User: The target is a bacterial macro domain-containing protein.

Target sequence: MDIFLLDRNGGLVDLWQQYFSEDNVMPVRGFFDVFMDPYDVQCVVSPANSYGIMDGGYDGAITRYFGDGLQRCVQDHIINHYYGEQPVGTSFMVDIPGSDKKLIHTPTMRAPSAIADPLVVYRCMRTTLMCALNNRVESIVIPAFGGATGNVPYRSIAALMKEAYDQVMNPPKSLNWEYANRYLEDRFREM

Starting binder: KLPDEEVREFFDKLFAKYKVLKRKHKVVQENVEKRGSMTEEEQKIYNAFNEFYSKLQNIFDLVER

Backbone model:
Amino acid sequence: MDIFLLDRNGGLVDLWQQYFSEDNVMPVRGFFDVFMDPYDVQCVVSPANSYGIMDGGYDGAITRYFGDGLQRCVQDHIINHYYGEQPVGTSFMVDIPGSDKKLIHTPTMRAPSAIADPLVVYRCMRTTLMCALNNRVESIVIPAFGGATGNVPYRSIAALMKEAYDQVMNPPKSLNWEYANRYLEDRFREM
Amino acid sequence: KLPDEEVREFFDKLFAKYKVLKRKHKVVQENVEKRGSMTEEEQKIYNAFNEFYSKLQNIFDLVER
């Protein structure tokens, strides 16, 4: 799966390049709409909120690019499958109306606020990658989970997204208490 | 909006080159970590990736204007 990591901030893009040595991962500095014209990705990712309100920032750029029908599609899915509120750090995929592309919706917050627990960044990246792989996605553009309004430090964003990537791409061959007791999430809370 | 196939083919080739250069850059990094020094040829490979990647980022800055 080819992964494009997209953000406006050059410092975050540079940190992604330092953490991701994999040749199938390309950090890109730019706007969403400018990215989508030259790069033909199959899947885009919206980090909006638990209610699928996509009216500002990165989510606003997605809805402007694909049209207003996309927000209604996301919200209908939340109503029908999550009964009105999607849990933070969970992911689902929808077909984008009028396009051959897919959207993964992965809320970093219930409603717009600073993120108190940076572990949300790890969970969002983990569930997004799981959703993409389980749906046979071959190319994806992923934003900075916890940037902007979330106010998570860029080094934490890059490190947590890389850890999620390493876990998903290198799963254990068997599950046991030795593996489960690594307390990966507890270690991130102590960081 | 309809994609411009010529532009997408151009960027597909740029991404293919990115992968080639990044693989070579990773091999250099691994060899340097083991040896503790960089050869003159390895330094050229290392710089070639960083220069190529920097140019890619500058293309997006120009398009935004």
């Amino acid at each position: 799966m080819d992964i494009f990591l997209l953000d406006r901030n050059g410092g975050l893009v540079d940190l992604w390049q330092q953490y991701f040595s994999e040749d199938n991962v390309m950090p890109v500095r730019g706007f969403f709409d400018v990215f989508m014209d030259p790069y033909d990705v199959q899947c885009v990712v919206s980090p909006a909120n638990s209610y699928g309100i996509m009216d500002g920032g990165y989510d606003g750029a997605i809805t402007r690019y694909f049209g207003d029908g996309l927000q209604r599609c996301v919200q209908d899915h939340i109503i029908n499958h999550y009964y009105g509120e999607q849990p933070v750090g969970t992911s689902f995929m929808v077909d984008i109306p009028g396009s051959d592309k897919k959207l993964i919706h992965t809320p970093t917050m219930r409603a717009p606020s600073a993120i108190a627990d940076p572990l949300v960044v790890y969970r969002c990246m983990r569930t997004t990658l799981m959703c993409a792989l389980n749906n046979r996605v071959e190319s994806i553009v992923i934003p900075a989970f916890g940037g902007a309004t979330g106010n998570v430090p860029y080094r934490s964003i890059a490190a947590l997204m890389k850890e999620a990537y390493d876990q998903v791409m290198n799963p254990p061959k068997s599950l046991n208490w030795e593996y489960a007791n690594r307390y990966l999430e507890d270690r991130f809370r102590e960081m | 909006k309809l994609p411009d196939e010529e532009v997408r083919e151009f960027f597909d080739k740029l991404f293919a080159k990115y992968k080639v250069l990044k693989r070579k850059h990773k091999v250099v990094q691994e060899n340097v970590e083991k040896r503790g020094s960089m050869t003159e040829e390895e330094q050229k490979i290392y710089n070639a990736f960083n220069e190529f990647y920097s140019k890619l980022q500058n293309i997006f800055d120009l398009v935004e204007r």

All structures and binding effects here come from computation rather than measurement.

In the first trial, does the binder with R23->K and F60->P still hold onto the target as well as before?

Advisor: No, it is predicted to hold on less well. K23 keeps the salt bridge to target D23, but P60 touches target V34 in place of V28, P38 and Y39. Binder D61 and E64 also lose their bonds to target R29 and F31. Proline may disturb the end of helix 2, though neither change is tested alone.

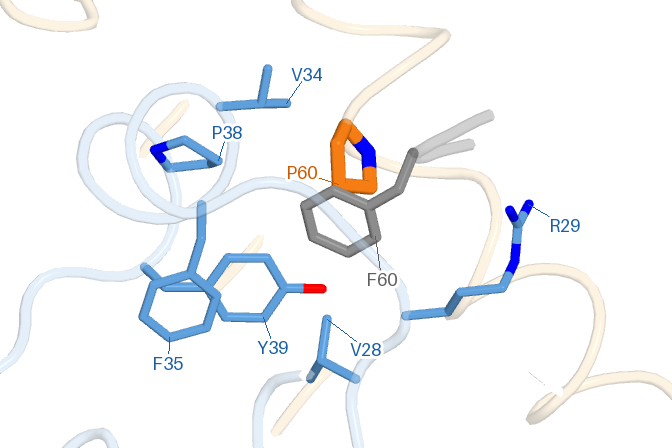
F60->P near target V28, V34, P38 and Y39, with the old side chain gray, the new one orange and target residues blue. Only one of the repeated predictions is pictured each time, with dashes for its possible hydrogen bonds; the description keeps to bonds found in a majority of the models.

User: Does K26->H with E64->I weaken binding?

Advisor: Yes, the prediction is that it does. H26 adds a hydrogen bond to target S21. In the binder's tail, I64 still meets target V34, but its hydrocarbon side chain cannot replace glutamate's hydrogen bond to the target F31 backbone. That loss may outweigh the gain.

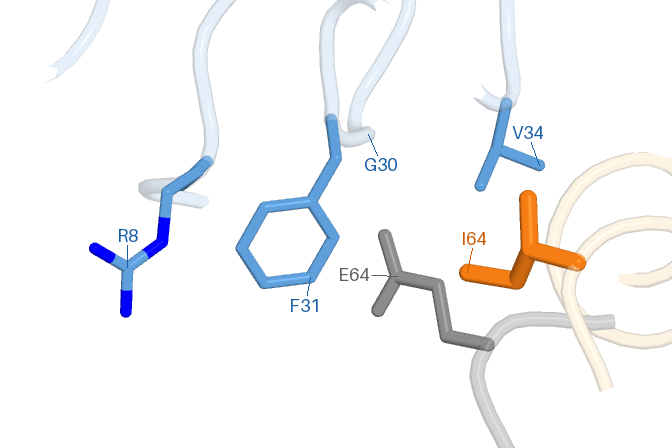
E64->I beside target F31 and V34.

User: I only have budget for variants that improve binding. Does Y18->I with L56->K qualify?

Advisor: It doesn't; predicted binding drops sharply. Y18, in helix 1, hydrogen-bonds to target Q17 and the V25 backbone and rests against V25 and M26, while binder L56 grazes M26. The variant has no reliable placement, so its contacts are unknown. Losing the tyrosine and putting a charge near methionine could both hurt.

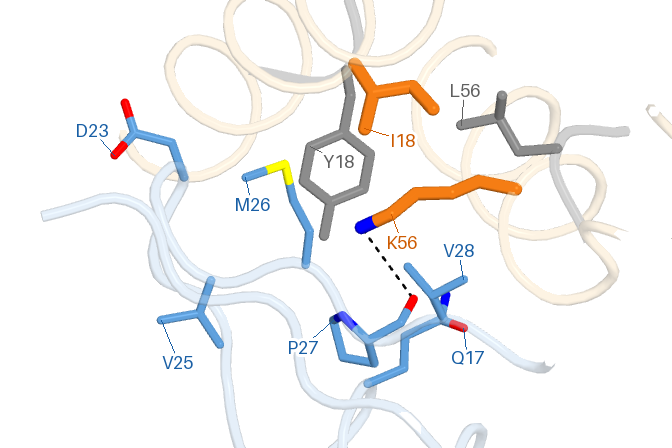
Y18->I and L56->K with target Q17, V25 and M26.

User: Any binding penalty from R8->K?

Advisor: Yes, a predicted penalty. Binder R8 lies against target D40 and forms a salt bridge with it, whereas lysine only brushes D40 and P38. Positive charge alone seems insufficient; arginine's longer reach and broad, hydrogen-bonding tip probably matter.

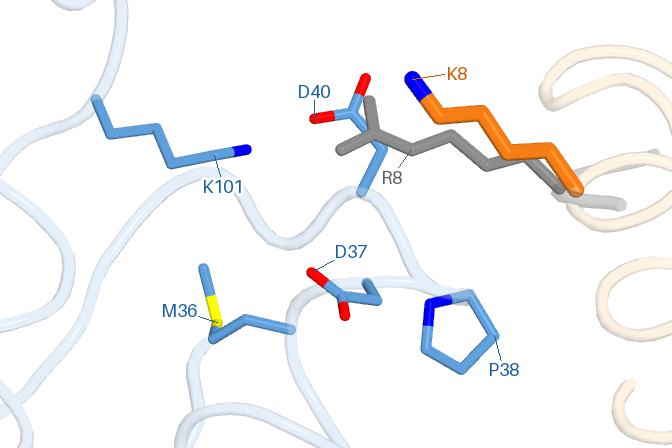
R8->K near target P38 and D40.

User: Does the D4->L variant hold on as well as the starting binder?

Advisor: Yes, and it is predicted to hold even better, so it becomes the current lead. D4 has no lasting target contact, while L4 settles against target D37. Binder R8 also gains contact with target P38 and a hydrogen bond to the M36 backbone. Leucine plausibly adds packing while removing a negative charge from beside an acidic loop.

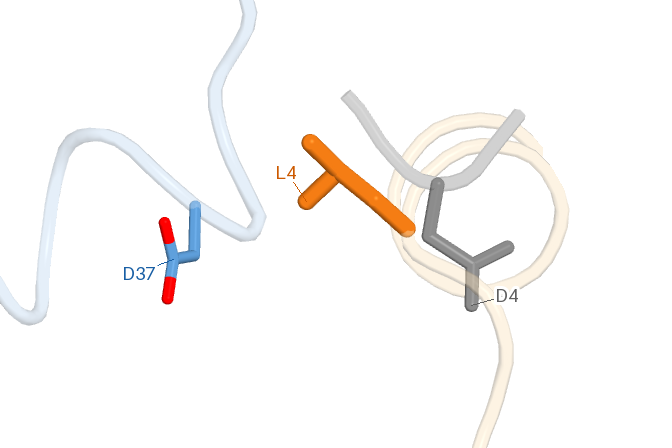
D4->L beside target D37.

User: Do R8->F and Q57->M weaken binding?

Advisor: Yes, severely, in the prediction. In the current lead, R8 bonds to target D40 and the backbone of M36 and D37, and Q57 hydrogen-bonds to the target strand backbone at P27 and R29. The variant cannot be placed with confidence, but neither nonpolar replacement is equipped to reproduce those bonds.

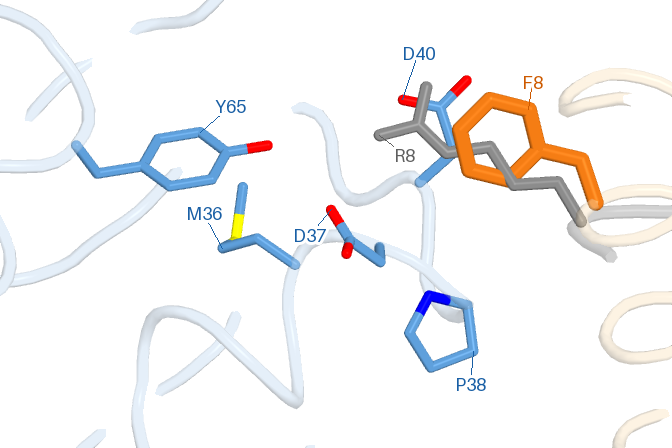
R8->F, overlaid on the earlier design's pose, near target M36, D37, P38 and D40.

User: Does K19->Y with F60->Y earn a place in my budget?

Advisor: It doesn't; expected binding falls a long way. K19 forms a salt bridge with target D2, and F60 sits among target V28, V34, P38 and Y39. How the variant docks is uncertain. It removes a charge pair and may push a hydroxyl into a hydrophobic patch, and either could be costly.

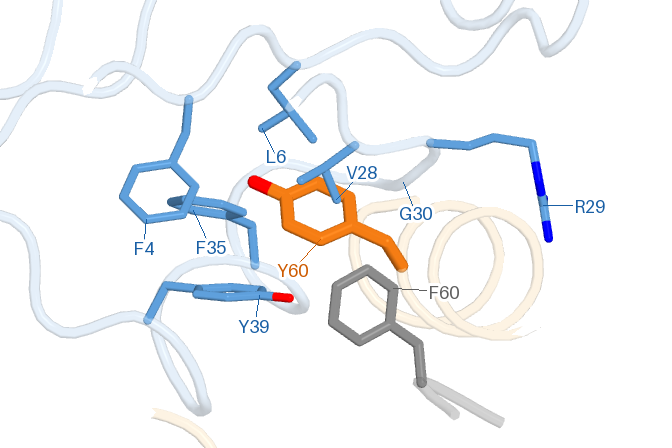
F60->Y, overlaid on the earlier design's pose, near target V28, F35 and Y39.

User: Is there a penalty for L4->R with L56->F?

Advisor: Yes, a large computed penalty. L4 rests on target D37, but R4 only skims D37 and Y65, and binder R8 loses its links to target M36 and P38. In helix 2, F56 fails to keep leucine's contact with target M26. Leucine may simply fit both sites better than these larger side chains.

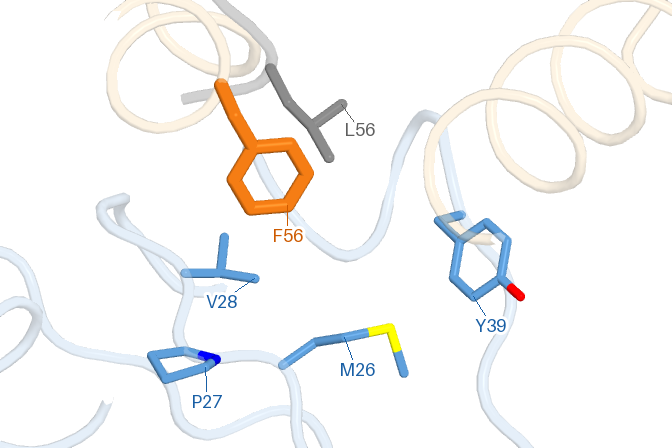
L56->F near target M26, V28 and Y39.

User: With F11->Q and Y18->H, does the binder keep its grip?

Advisor: No, its predicted grip is far weaker. F11 lies against target P38 and Y39, and Y18 links target Q17, V25 and M26. No dependable pose emerges for the variant. Glutamine lacks the aromatic surface, and histidine may be too short to make tyrosine's hydrogen bonds.

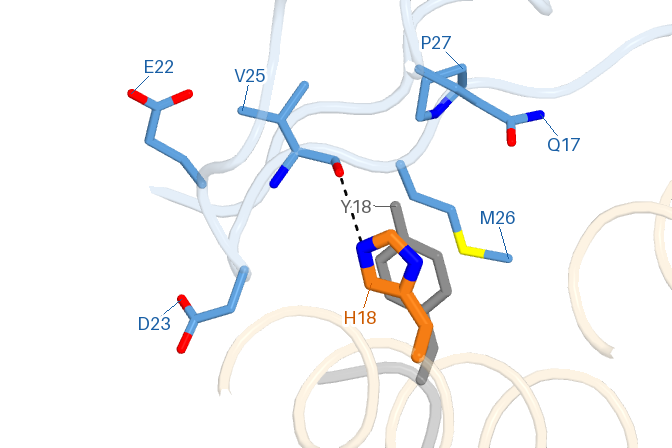
Y18->H near target Q17, V25 and M26.

User: Does F10->L with F60->P weaken binding?

Advisor: No, it strengthens predicted binding, and both changes join L4 in the current lead. Binder position 10 has no steady target contact before or after. P60 gives up target V28 but keeps V34, P38 and Y39, a fuller fit than in the first trial. Binder F11 trades target P38 for F4, and Y53 gains target M26, while binder V7 loses target P38 and R8 loses its bond to target M36. The surrounding sequence appears to affect how proline fits, and neither change can take the credit alone.

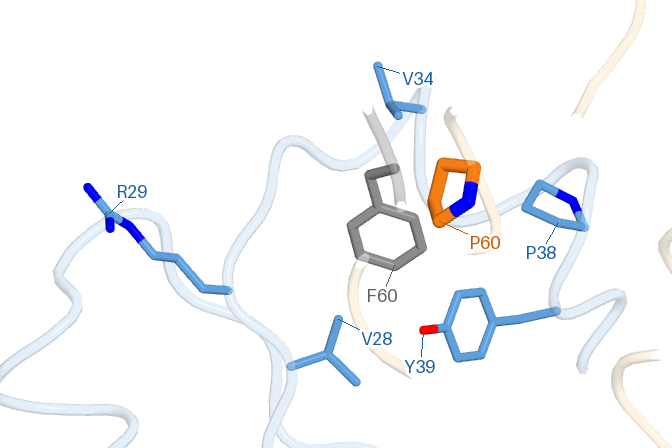
F60->P among target V28, V34, P38 and Y39.

User: Is Q57->K with P60->F an improvement worth paying for?

Advisor: It isn't; modelled binding goes down steeply. Q57 hydrogen-bonds to the target R29 backbone, and P60 covers target V34, P38 and Y39. The variant's position is unresolved. Since earlier leads accommodate F60, suspicion falls on lysine beside the positive target R29, but that is an inference.

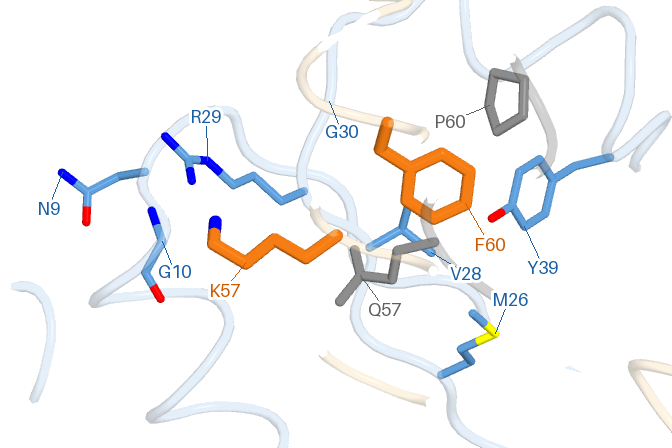
Q57->K and P60->F, overlaid on the earlier design's pose, near target V28, R29 and Y39.

User: Any binding penalty from D12->K with Q29->M?

Advisor: None; it's a predicted bonus, and the current lead takes on both. Binder position 12 makes no consistent target contact in either form, and M29 loses glutamine's faint touch on target S21. The contacts don't explain the gain, although a more positive helix might suit this acidic surface.

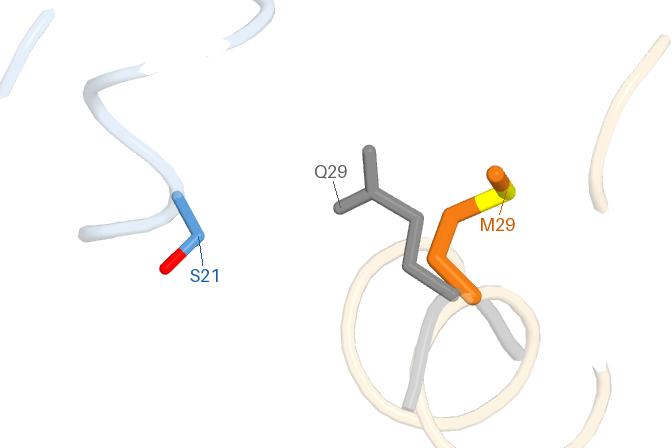
Q29->M near target S21.

User: Does the R8->W variant hold on as well as the current lead?

Advisor: No, it is expected to hold less well. Tryptophan keeps the hydrogen bond to the target D37 backbone and still lies against P38 and D40, and binder V7 and I59 gain contact with P38. However, the salt bridge to D40 disappears, as it does with lysine, suggesting that extra packing cannot make up for it.

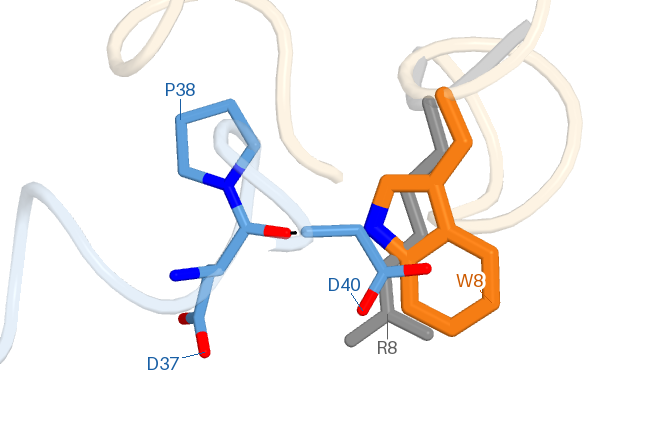
R8->W with target D37, P38 and D40.

User: Is binding weaker with R23->V and Q57->F?

Advisor: Yes, predicted binding is much weaker. V23 still touches target D23 but cannot form arginine's salt bridge. F57 meets target V13 and R29 and makes a backbone-to-backbone hydrogen bond with R29, while glutamine's bond to target P27 is gone. Binder F49 and Y53 also lose target Q17 and M26, respectively, and F11 swaps target F4 for P38. The lost polar links are a likely cause.

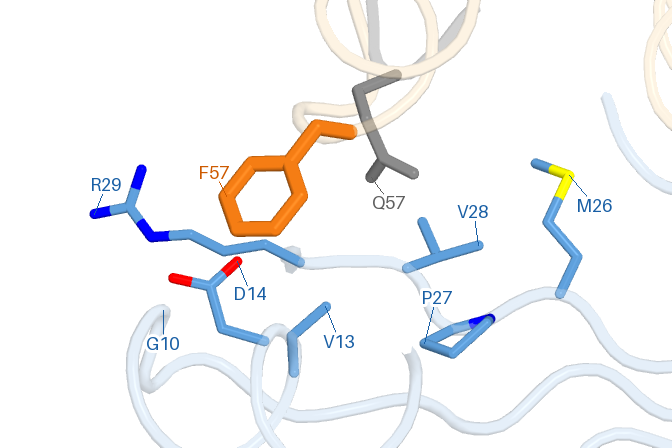
Q57->F near target V13, P27 and R29.

User: Would F11->I with L56->P qualify for my budget?

Advisor: It wouldn't; computed binding is far lower. I11 keeps target Y39 but exchanges F4 for P38, and P56 loses leucine's contact with target M26. The binder shifts, separating Y53 from its packing partners, target M26 and P27, and breaking Q57's bond to P27. Proline this far inside helix 2 may distort it, though its effect isn't isolated.

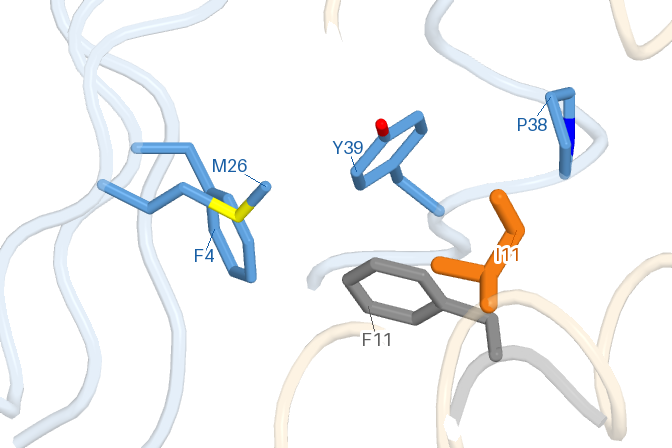
F11->I among target F4, P38 and Y39.

User: Do R23->K and V32->L carry a penalty?

Advisor: Yes, a penalty is predicted. K23 preserves both the packing and the salt bridge with target D23, and binder position 32 has no stable contact either way. Elsewhere, binder I59 loses target Y39, P60 loses target P38 and F11 loses target F4, while binder V7 and F11 pick up P38. Those shifts may matter, but the local contacts offer no clear cause.

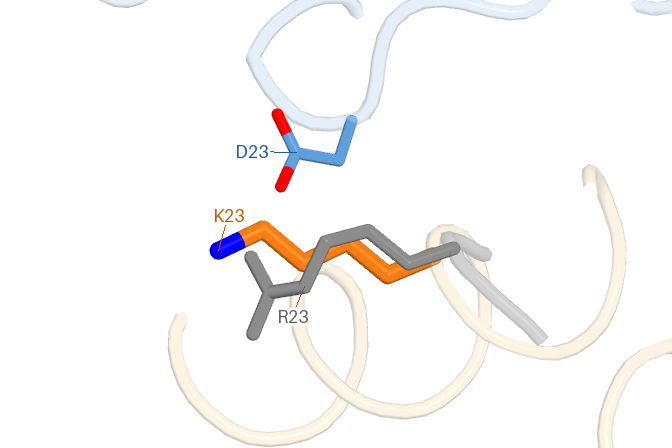
R23->K beside target D23.

User: Which design comes out best, and what does this target want from a binder?

Advisor: The best carries D4->L, F10->L, D12->K, Q29->M and F60->P. It is predicted to bind far better than the start, with a confidently modelled interface.

Final sequence: KLPLEEVRELFKKLFAKYKVLKRKHKVVMENVEKRGSMTEEEQKIYNAFNEFYSKLQNIPDLVER

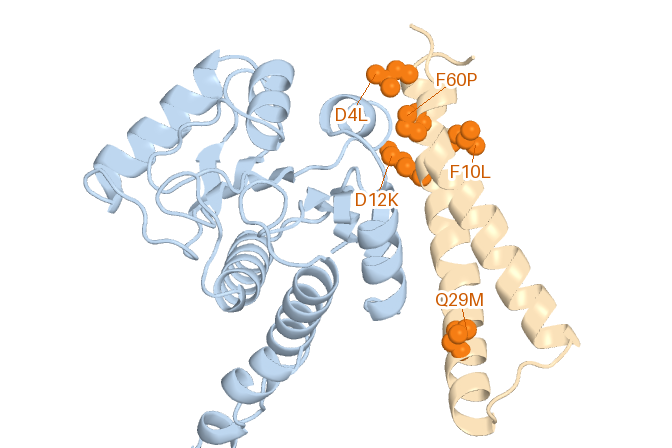
The final complex, with the target pale blue, the binder pale orange and side chains that differ from the start as orange spheres.

At the target's acidic D37 to D40 loop, the predictions favor leucine over aspartate at binder position 4 and a salt-bridging arginine at 8. These are the clearest preferences, since both rest on single changes.

Further along helix 1, the favored design sets aromatic F11, F15 and Y18 against target F4, M26 and Y39, with Y18 also supplying hydrogen bonds. Positive K19 and R23 pair with target D2 and D23, and K22 bonds to target Q17 and nearby backbone. Binder F15, K22 and Y53 are never varied, so their case rests on contacts alone.

On helix 2, the predictions favor Y53 and Q57 hydrogen-bonding to the target strand backbone, L56 against target M26, and a nonpolar residue at 60 against target V34, P38 and Y39, where proline's success depends on context. They argue against lysine or tryptophan at binder position 8. Less directly, through paired changes, they also discourage replacing F11, Y18, K19, R23 or Q57, or putting a charge, an aromatic ring or proline at 56.